Engineer: The target is a bacterial NADPH-dependent FMN reductase-like domain-containing protein: MPTTILGIVGSPRENSNTEILVKEALEGARNIPGVSVHTRLLLLRKKNIQLCKGCNDICYFGDKPCPIKDDMGKILDELLRVDGYILGTPTYFGGMSGLMRAFMDRTVSIFGKLKYKVAGIISVGGGEFDGQELAAQSIRVFCLNHSMIQNCWHVSATAAKPGEVIKQAAKLAEARKLGQNIVRLVEKIKK

The starting minibinder is: NERRILLIQKEITVALMRDPEMSDRTVRIVADNLKEYFRDQGEDDLADELTRALEEILAKRAQ

This is the structural model for those sequences.
């Protein structure tokens, strides 16, 4: 079975710098000699993802499907099927986007089922210290709570205008290297 | 590569390594990957600390 990597983009903007960097990471994942890799891209902005209602008694404690009828059901199925993720978010007010947060909260219904999946993280801020680190660390804690194996470093980028990161050759290469590292780590764990 | 960031990565990684359901093989892979990264960043003392943590974790599992 080929290694499968899902890129998850939490930016609400079309052609966002976040999307560009996630796509570059997926390109890096596909370019490992001798390794067959399939990649998919999930744009959260194009999905109907309602906020978690905090029921707990239905999904988490009650072992019943979430009653919210939206796109999360298919997204959760995809999370269960793939080997690894590239989680990309813009930085809003020192944290991840609300869209990424909403997605992450809804994964409670599959708690315990994502163990040892491999994760890489990308954060983008408009200014150099606009909370890219804080956003990334929040995602790392999310990954830890799901017992995911994380890449040792994450990509932090500074890009204010849509598409601006295309001119940052070093950052694009860093994103590609992240994707390569995720696949290498998946391959090591599978053997 | 700020040393403070690397210390956070070590802490997160060690927390994951303490999962008793993770196989010894996978614990070693996770530890070795971060040790190599620490050495690449010139942080040999962090790599040595991680080696000691790995040895402690595996020793406790053998009890």
């Amino acid at each position: 079975m080929p290694t499968t990597i899902l890129g998850i983009v939490g930016s609400p903007r079309e052609n966002s710098n976040t999307e560009i960097l996630v796509k570059e990471a997926l390109e890096g994942a596909r370019n490992i000699p001798g390794v067959s890799v399939h990649t998919r891209l999930l744009l959260l902005r194009k999905k109907n993802i309602q906020l978690c209602k905090g029921c707990n008694d239905i999904c988490y404690f009650g072992d019943k499907p979430c009653p919210i009828k939206d796109d999360m059901g298919k997204i959760l199925d995809e999370l269960l099927r793939v080997d690894g993720y590239i989680l990309g978010t813009p930085t809003y007010f020192g944290g991840m986007s609300g869209l990424m947060r909403a997605f992450m909260d809804r994964t409670v219904s599959i708690f315990g089922k994502l163990k040892y999946k491999v994760a890489g993280i990308i954060s983008v801020g408009g200014g150099e210290f606009d909370g890219q680190e804080l956003a990334a660390q929040s995602i790392r804690v999310f990954c830890l709570n799901h017992s995911m194996i994380q890449n040792c470093w994450h990509v932090s980028a500074t890009a204010a205008k849509p598409g601006e990161v295309i001119k940052q050759a070093a950052k694009l290469a860093e994103a590609r290297k992240l994707g390569q590292n995720i696949v290498r780590l998946v391959e090591k764990i599978k053997k | 590569n700020e040393r403070r960031i690397l210390l956070i990565q070590k802490e997160i990684t060690v927390a994951l390594m303490r999962d008793p359901e993770m196989s010894d093989r996978t614990v070693r892979i996770v530890a070795d990957n971060l040790k190599e990264y620490f050495r690449d960043q010139g942080e040999d003392d962090l790599a040595d600390e991680l080696t000691r943590a790995l040895e402690e974790i595996l020793a406790k599992r053998a009890q």

Where do they meet?

Analyst: Two binder helices and their connecting loop lie against target helices bearing Glu133 to Leu144 and Leu185 to Ile189, and target loops bearing Lys115, Tyr116, Ser147 to His154, and Lys191. All structures and outcomes here are computed, not measured.

Engineer: What does D19H+R25Q+Y37T do?

Analyst: It is predicted to bind far worse than the start. Binder Asp19 hydrogen-bonds to target Tyr116, Arg25 to the target backbone at Lys188, Ile189 and Lys191, and Tyr37 rests against target Cys152 and Trp153. The variant has no reliable placement, and the blame cannot be divided.

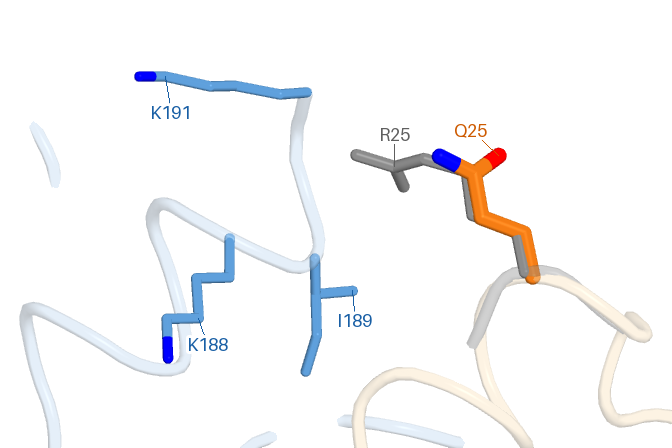
R25Q overlaid on the earlier pose near target Lys188, Ile189 and Lys191, with the old side chain gray, the new orange and target residues blue. Dashes in these pictures mark polar contacts in a single prediction; the text counts only contacts that most of the models share.

Engineer: And I29M, in the second helix?

Analyst: A much poorer predicted binder. Binder Ile29 leans on target Lys188, and with methionine the complex becomes uncertain. A rigid, branched side chain may suit that spot better than a flexible one.

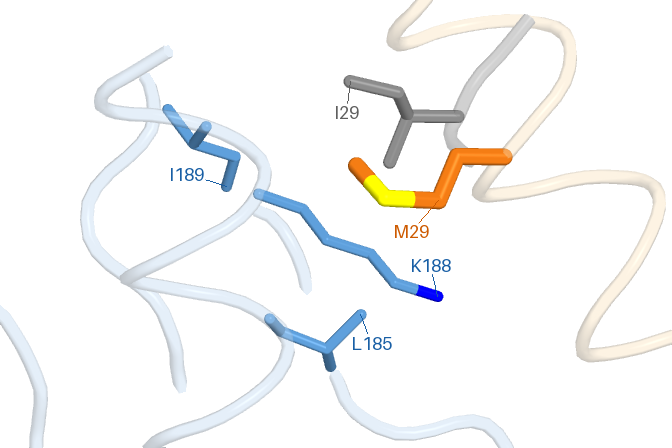
I29M beside target Leu185, Lys188 and Ile189.

Engineer: What about E21T, in the loop?

Analyst: It is predicted to be strongly deleterious. Binder Glu21 forms a salt bridge with target Lys115. Threonine is shorter and uncharged, which may be why no dependable pose emerges.

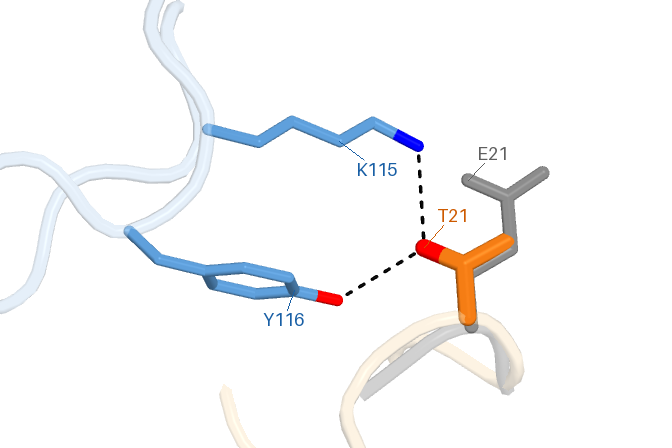
E21T beside target Lys115 and Tyr116.

Engineer: How does I5L+I29K+L34V fare?

Analyst: It is predicted to bind far more weakly. The original residues touch target Glu133, Lys188 and Cys152 respectively, but the variant cannot be placed with confidence. Lys29 might be repelled by target Lys188, though that mutation is not isolated.

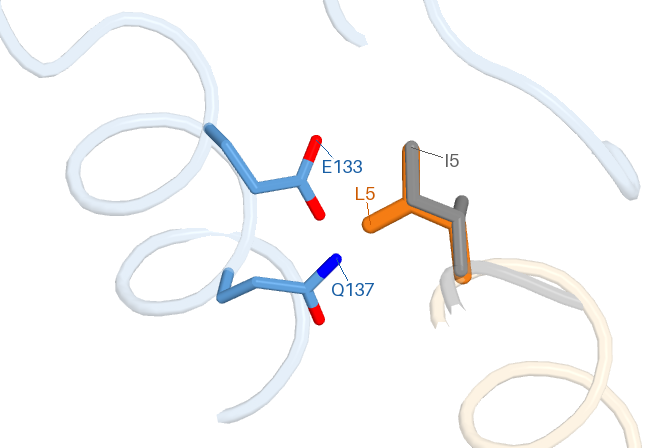
I5L overlaid on the earlier pose near target Glu133 and Gln137.

Engineer: And L34F?

Analyst: That is predicted to be roughly neutral, so the start remains the running best. Phenylalanine meets target Cys152 as leucine does, while binder Met22 loses touch with target Ile149. The ring appears to fit without adding anything.

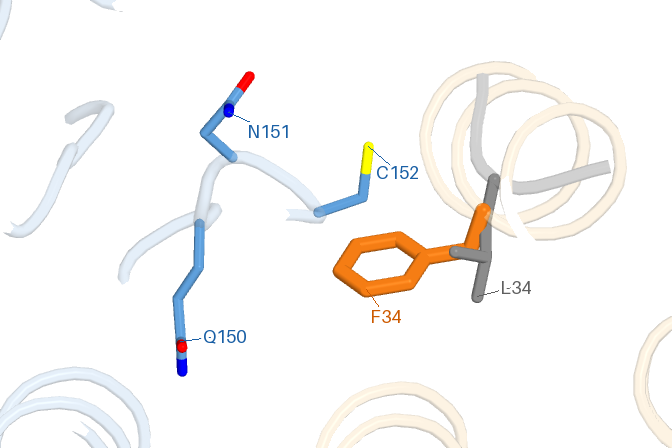
L34F beside target Gln150, Asn151 and Cys152.

Engineer: What happens with L16R+E21L+Y37M?

Analyst: The design is predicted to bind much worse, and its position is unresolved. It replaces binder Leu16, which nestles against target Ser147 and Ile149, with a charged residue. It also removes the acid paired with target Lys115 and the ring against target Trp153. Any of these could contribute.

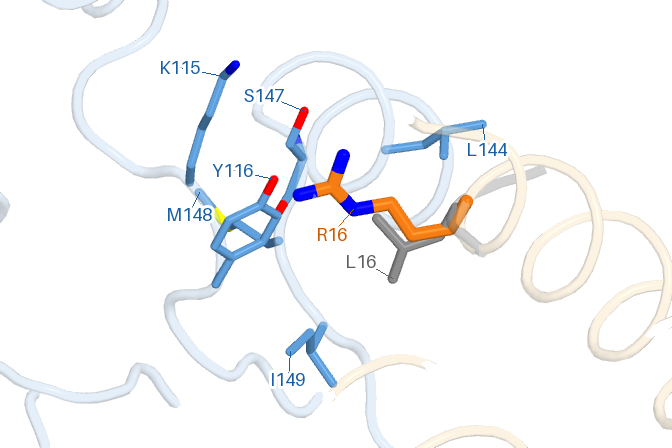
L16R overlaid on the earlier pose near target Lys115, Tyr116, Leu144 and Ser147 to Ile149.

Engineer: What does N33H do?

Analyst: It is predicted to bind far more tightly and becomes the running best. Binder Asn33 only grazes target Cys152, Leu185 and Lys188. His33 hydrogen-bonds to target Asn151 and the Cys152 backbone, and fits against both residues, Trp153 and Leu185. A ring that both fills space and forms hydrogen bonds seems suited to this partly polar patch. Binder Ile5 and Ile8 also reach target Gln137, and Ile12 reaches Val141, although Met22 leaves Ile149.

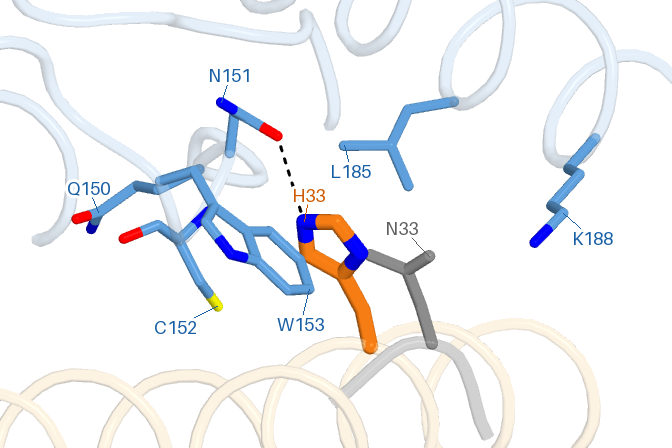
N33H beside target Gln150 to Trp153, Leu185 and Lys188.

Engineer: On that background, what about A15L+R25H+D40E?

Analyst: A far poorer predicted binder. Leu15 still touches target Leu144. His25 keeps arginine's hydrogen bonds to the target backbone at Lys188 and Lys191, but stops resting on Lys191. Binder Asp40 hydrogen-bonds to target Trp153, whereas the longer Glu40 finds no stable partner. Binder Ile5, Ile12 and His33 also lose target Gln137, Val141 and Trp153 respectively.

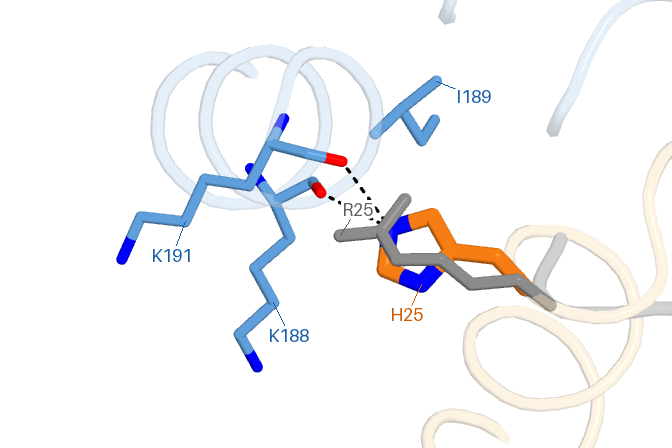
R25H beside target Lys188, Ile189 and Lys191.

Engineer: And I5P+I12T+L16A?

Analyst: This set is predicted to be highly deleterious, and gives no trustworthy pose. These first-helix residues cover the target from Glu133 through Val141 and Leu144 to Ile149. Threonine and alanine offer less nonpolar surface, and proline may distort the helix, but their effects are not separated.

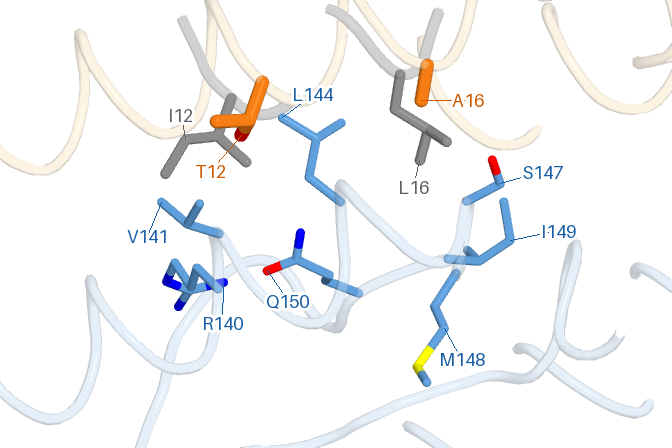
I12T and L16A near target Arg140, Val141, Leu144 and Ser147 to Gln150.

Engineer: What does R25H do alone?

Analyst: It is predicted to bind much more weakly. Histidine retains the backbone hydrogen bonds to target Lys188 and Lys191 and still lies against Lys191. Only binder Ile8's contact with target Gln137 disappears, so the contacts hardly explain the drop.

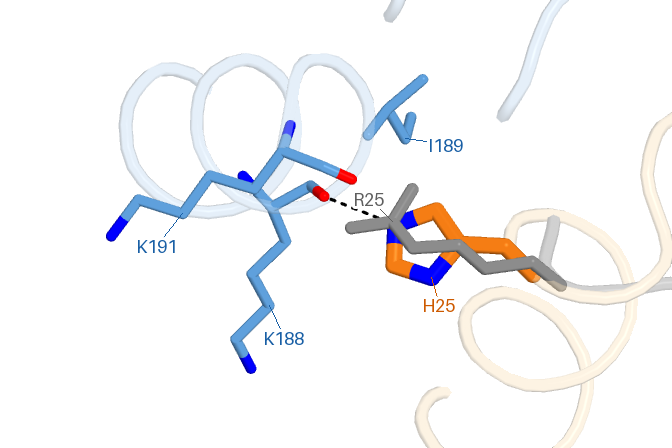
R25H beside target Lys188, Ile189 and Lys191.

Engineer: And A15L alone?

Analyst: It too is predicted to bind far worse. Either side chain touches target Leu144, but with leucine, binder Ile5, Ile12 and His33 again lose target Gln137, Val141 and Trp153. The extra bulk probably shifts how the whole binder sits.

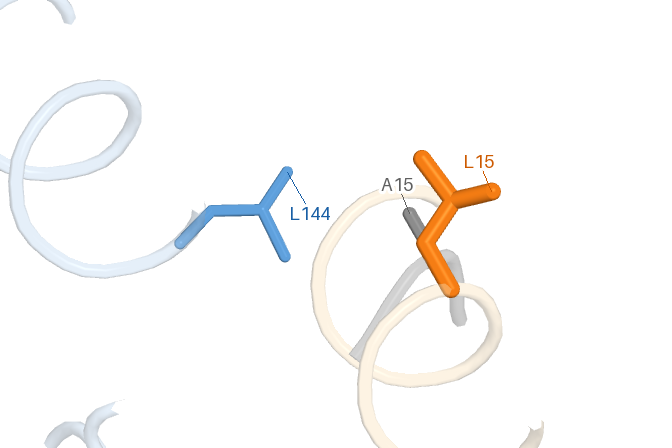
A15L beside target Leu144.

Engineer: How about Q9T+R25E+Y37I?

Analyst: A much poorer predicted binder, with no clear docking position. In the running best, binder Gln9 lies along target Arg140 and hydrogen-bonds to the Cys152 backbone, which threonine may be too short to reach. Glutamate reverses Arg25's charge, and isoleucine removes the ring beside target Trp153. No single cause is established.

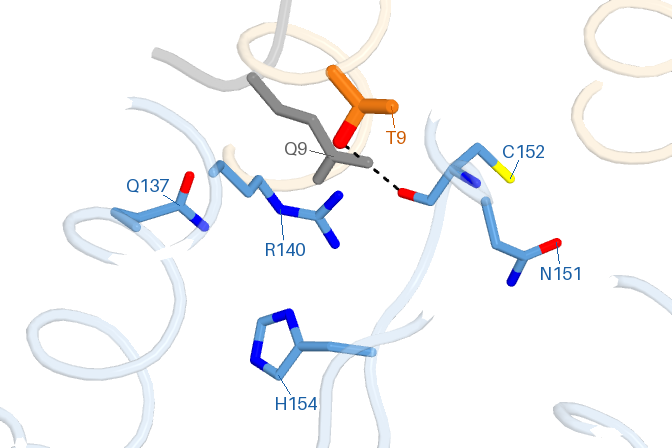
Q9T near target Gln137, Arg140, Asn151, Cys152 and His154.

Engineer: What about R25H+T26L+L34A?

Analyst: It is predicted to bind better and becomes the running best. Binder Thr26 only brushes target Ile149, whereas Leu26 settles against target Tyr116 and Ile189. His25 keeps the backbone hydrogen bonds but no longer leans on target Lys191, and Ala34 scarcely reaches target Cys152. Binder Ile5 gains target Leu134, and Gln9 now touches and hydrogen-bonds to target Gln137. Leucine's new nonpolar contacts plausibly help, but no design isolates them. Since R25H alone is predicted to be strongly deleterious, its neighbors evidently matter.

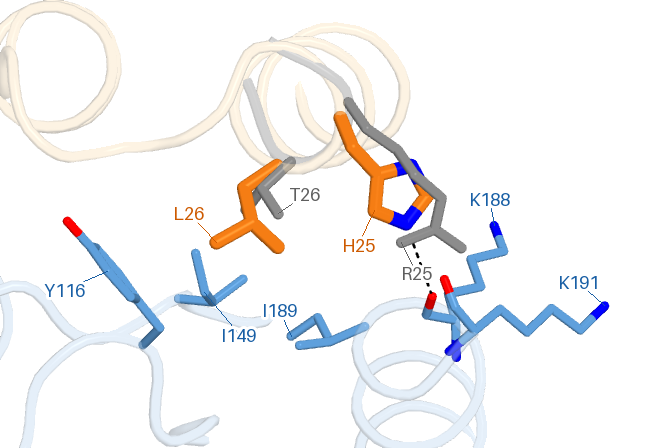
R25H and T26L beside target Tyr116, Ile149, Lys188, Ile189 and Lys191.

Engineer: From there, what does L16F do?

Analyst: It is predicted to bind far more weakly. Binder Leu16 sits among target Leu144, Ser147 and Ile149, and phenylalanine leaves no convincing pose. The ring may be too large for that space.

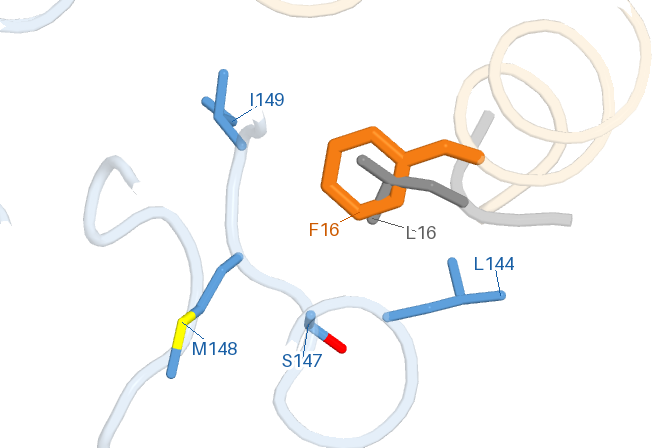
L16F beside target Leu144 and Ser147 to Ile149.

Engineer: And I12L?

Analyst: That is predicted to bind worse. Binder Ile12 contacts target Arg140, Val141 and Leu144. Leucine misses Leu144, and binder Gln9 no longer rests against target Gln137. The two side chains are the same size, so branching probably matters.

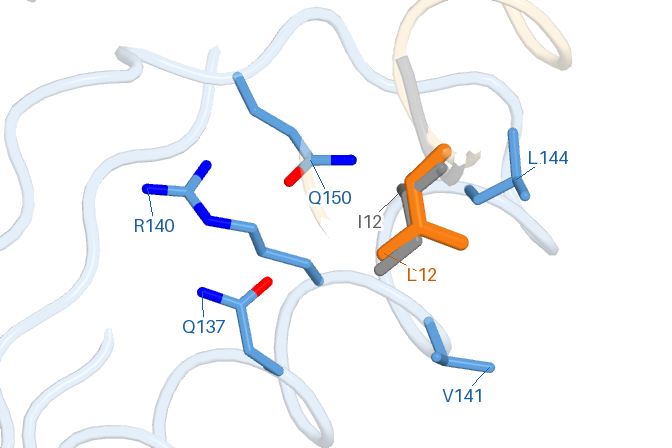
I12L near target Gln137, Arg140, Val141, Leu144 and Gln150.

Engineer: Which design is best overall?

Analyst: The one carrying R25H+T26L+N33H+L34A, a far better predicted binder than the start, with a confidently modelled interface: NERRILLIQKEITVALMRDPEMSDHLVRIVADHAKEYFRDQGEDDLADELTRALEEILAKRAQ

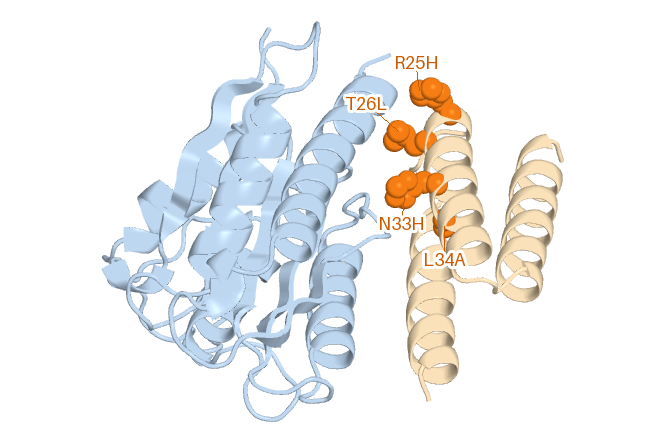
The final complex, with the target pale blue, the binder pale orange and side chains that differ from the start as orange spheres.

Engineer: What does this target want from a binder?

Analyst: On the binder's first helix, the predictions favor closely fitted aliphatic residues around target Leu144: Ile12, a small Ala15 and Leu16. In the loop they favor acidic Glu21 opposite target Lys115. On the second helix they favor branched Ile29 against target Lys188 and, most clearly, His33 hydrogen-bonding to target Asn151 and Cys152.

Nonpolar Leu26 against target Tyr116 and Ile189 is favored alongside His25 and Ala34, and position 34 tolerates varied sizes. Binder Ile5, Gln9, Asp19, Tyr37 and Asp40 also contact the target, but are only changed in combinations, so their individual worth is uncertain.

The predictions argue against extra bulk at 15 or 16, different branching at 12, methionine at 29, removing the charge at 21, and introducing His25 on its own.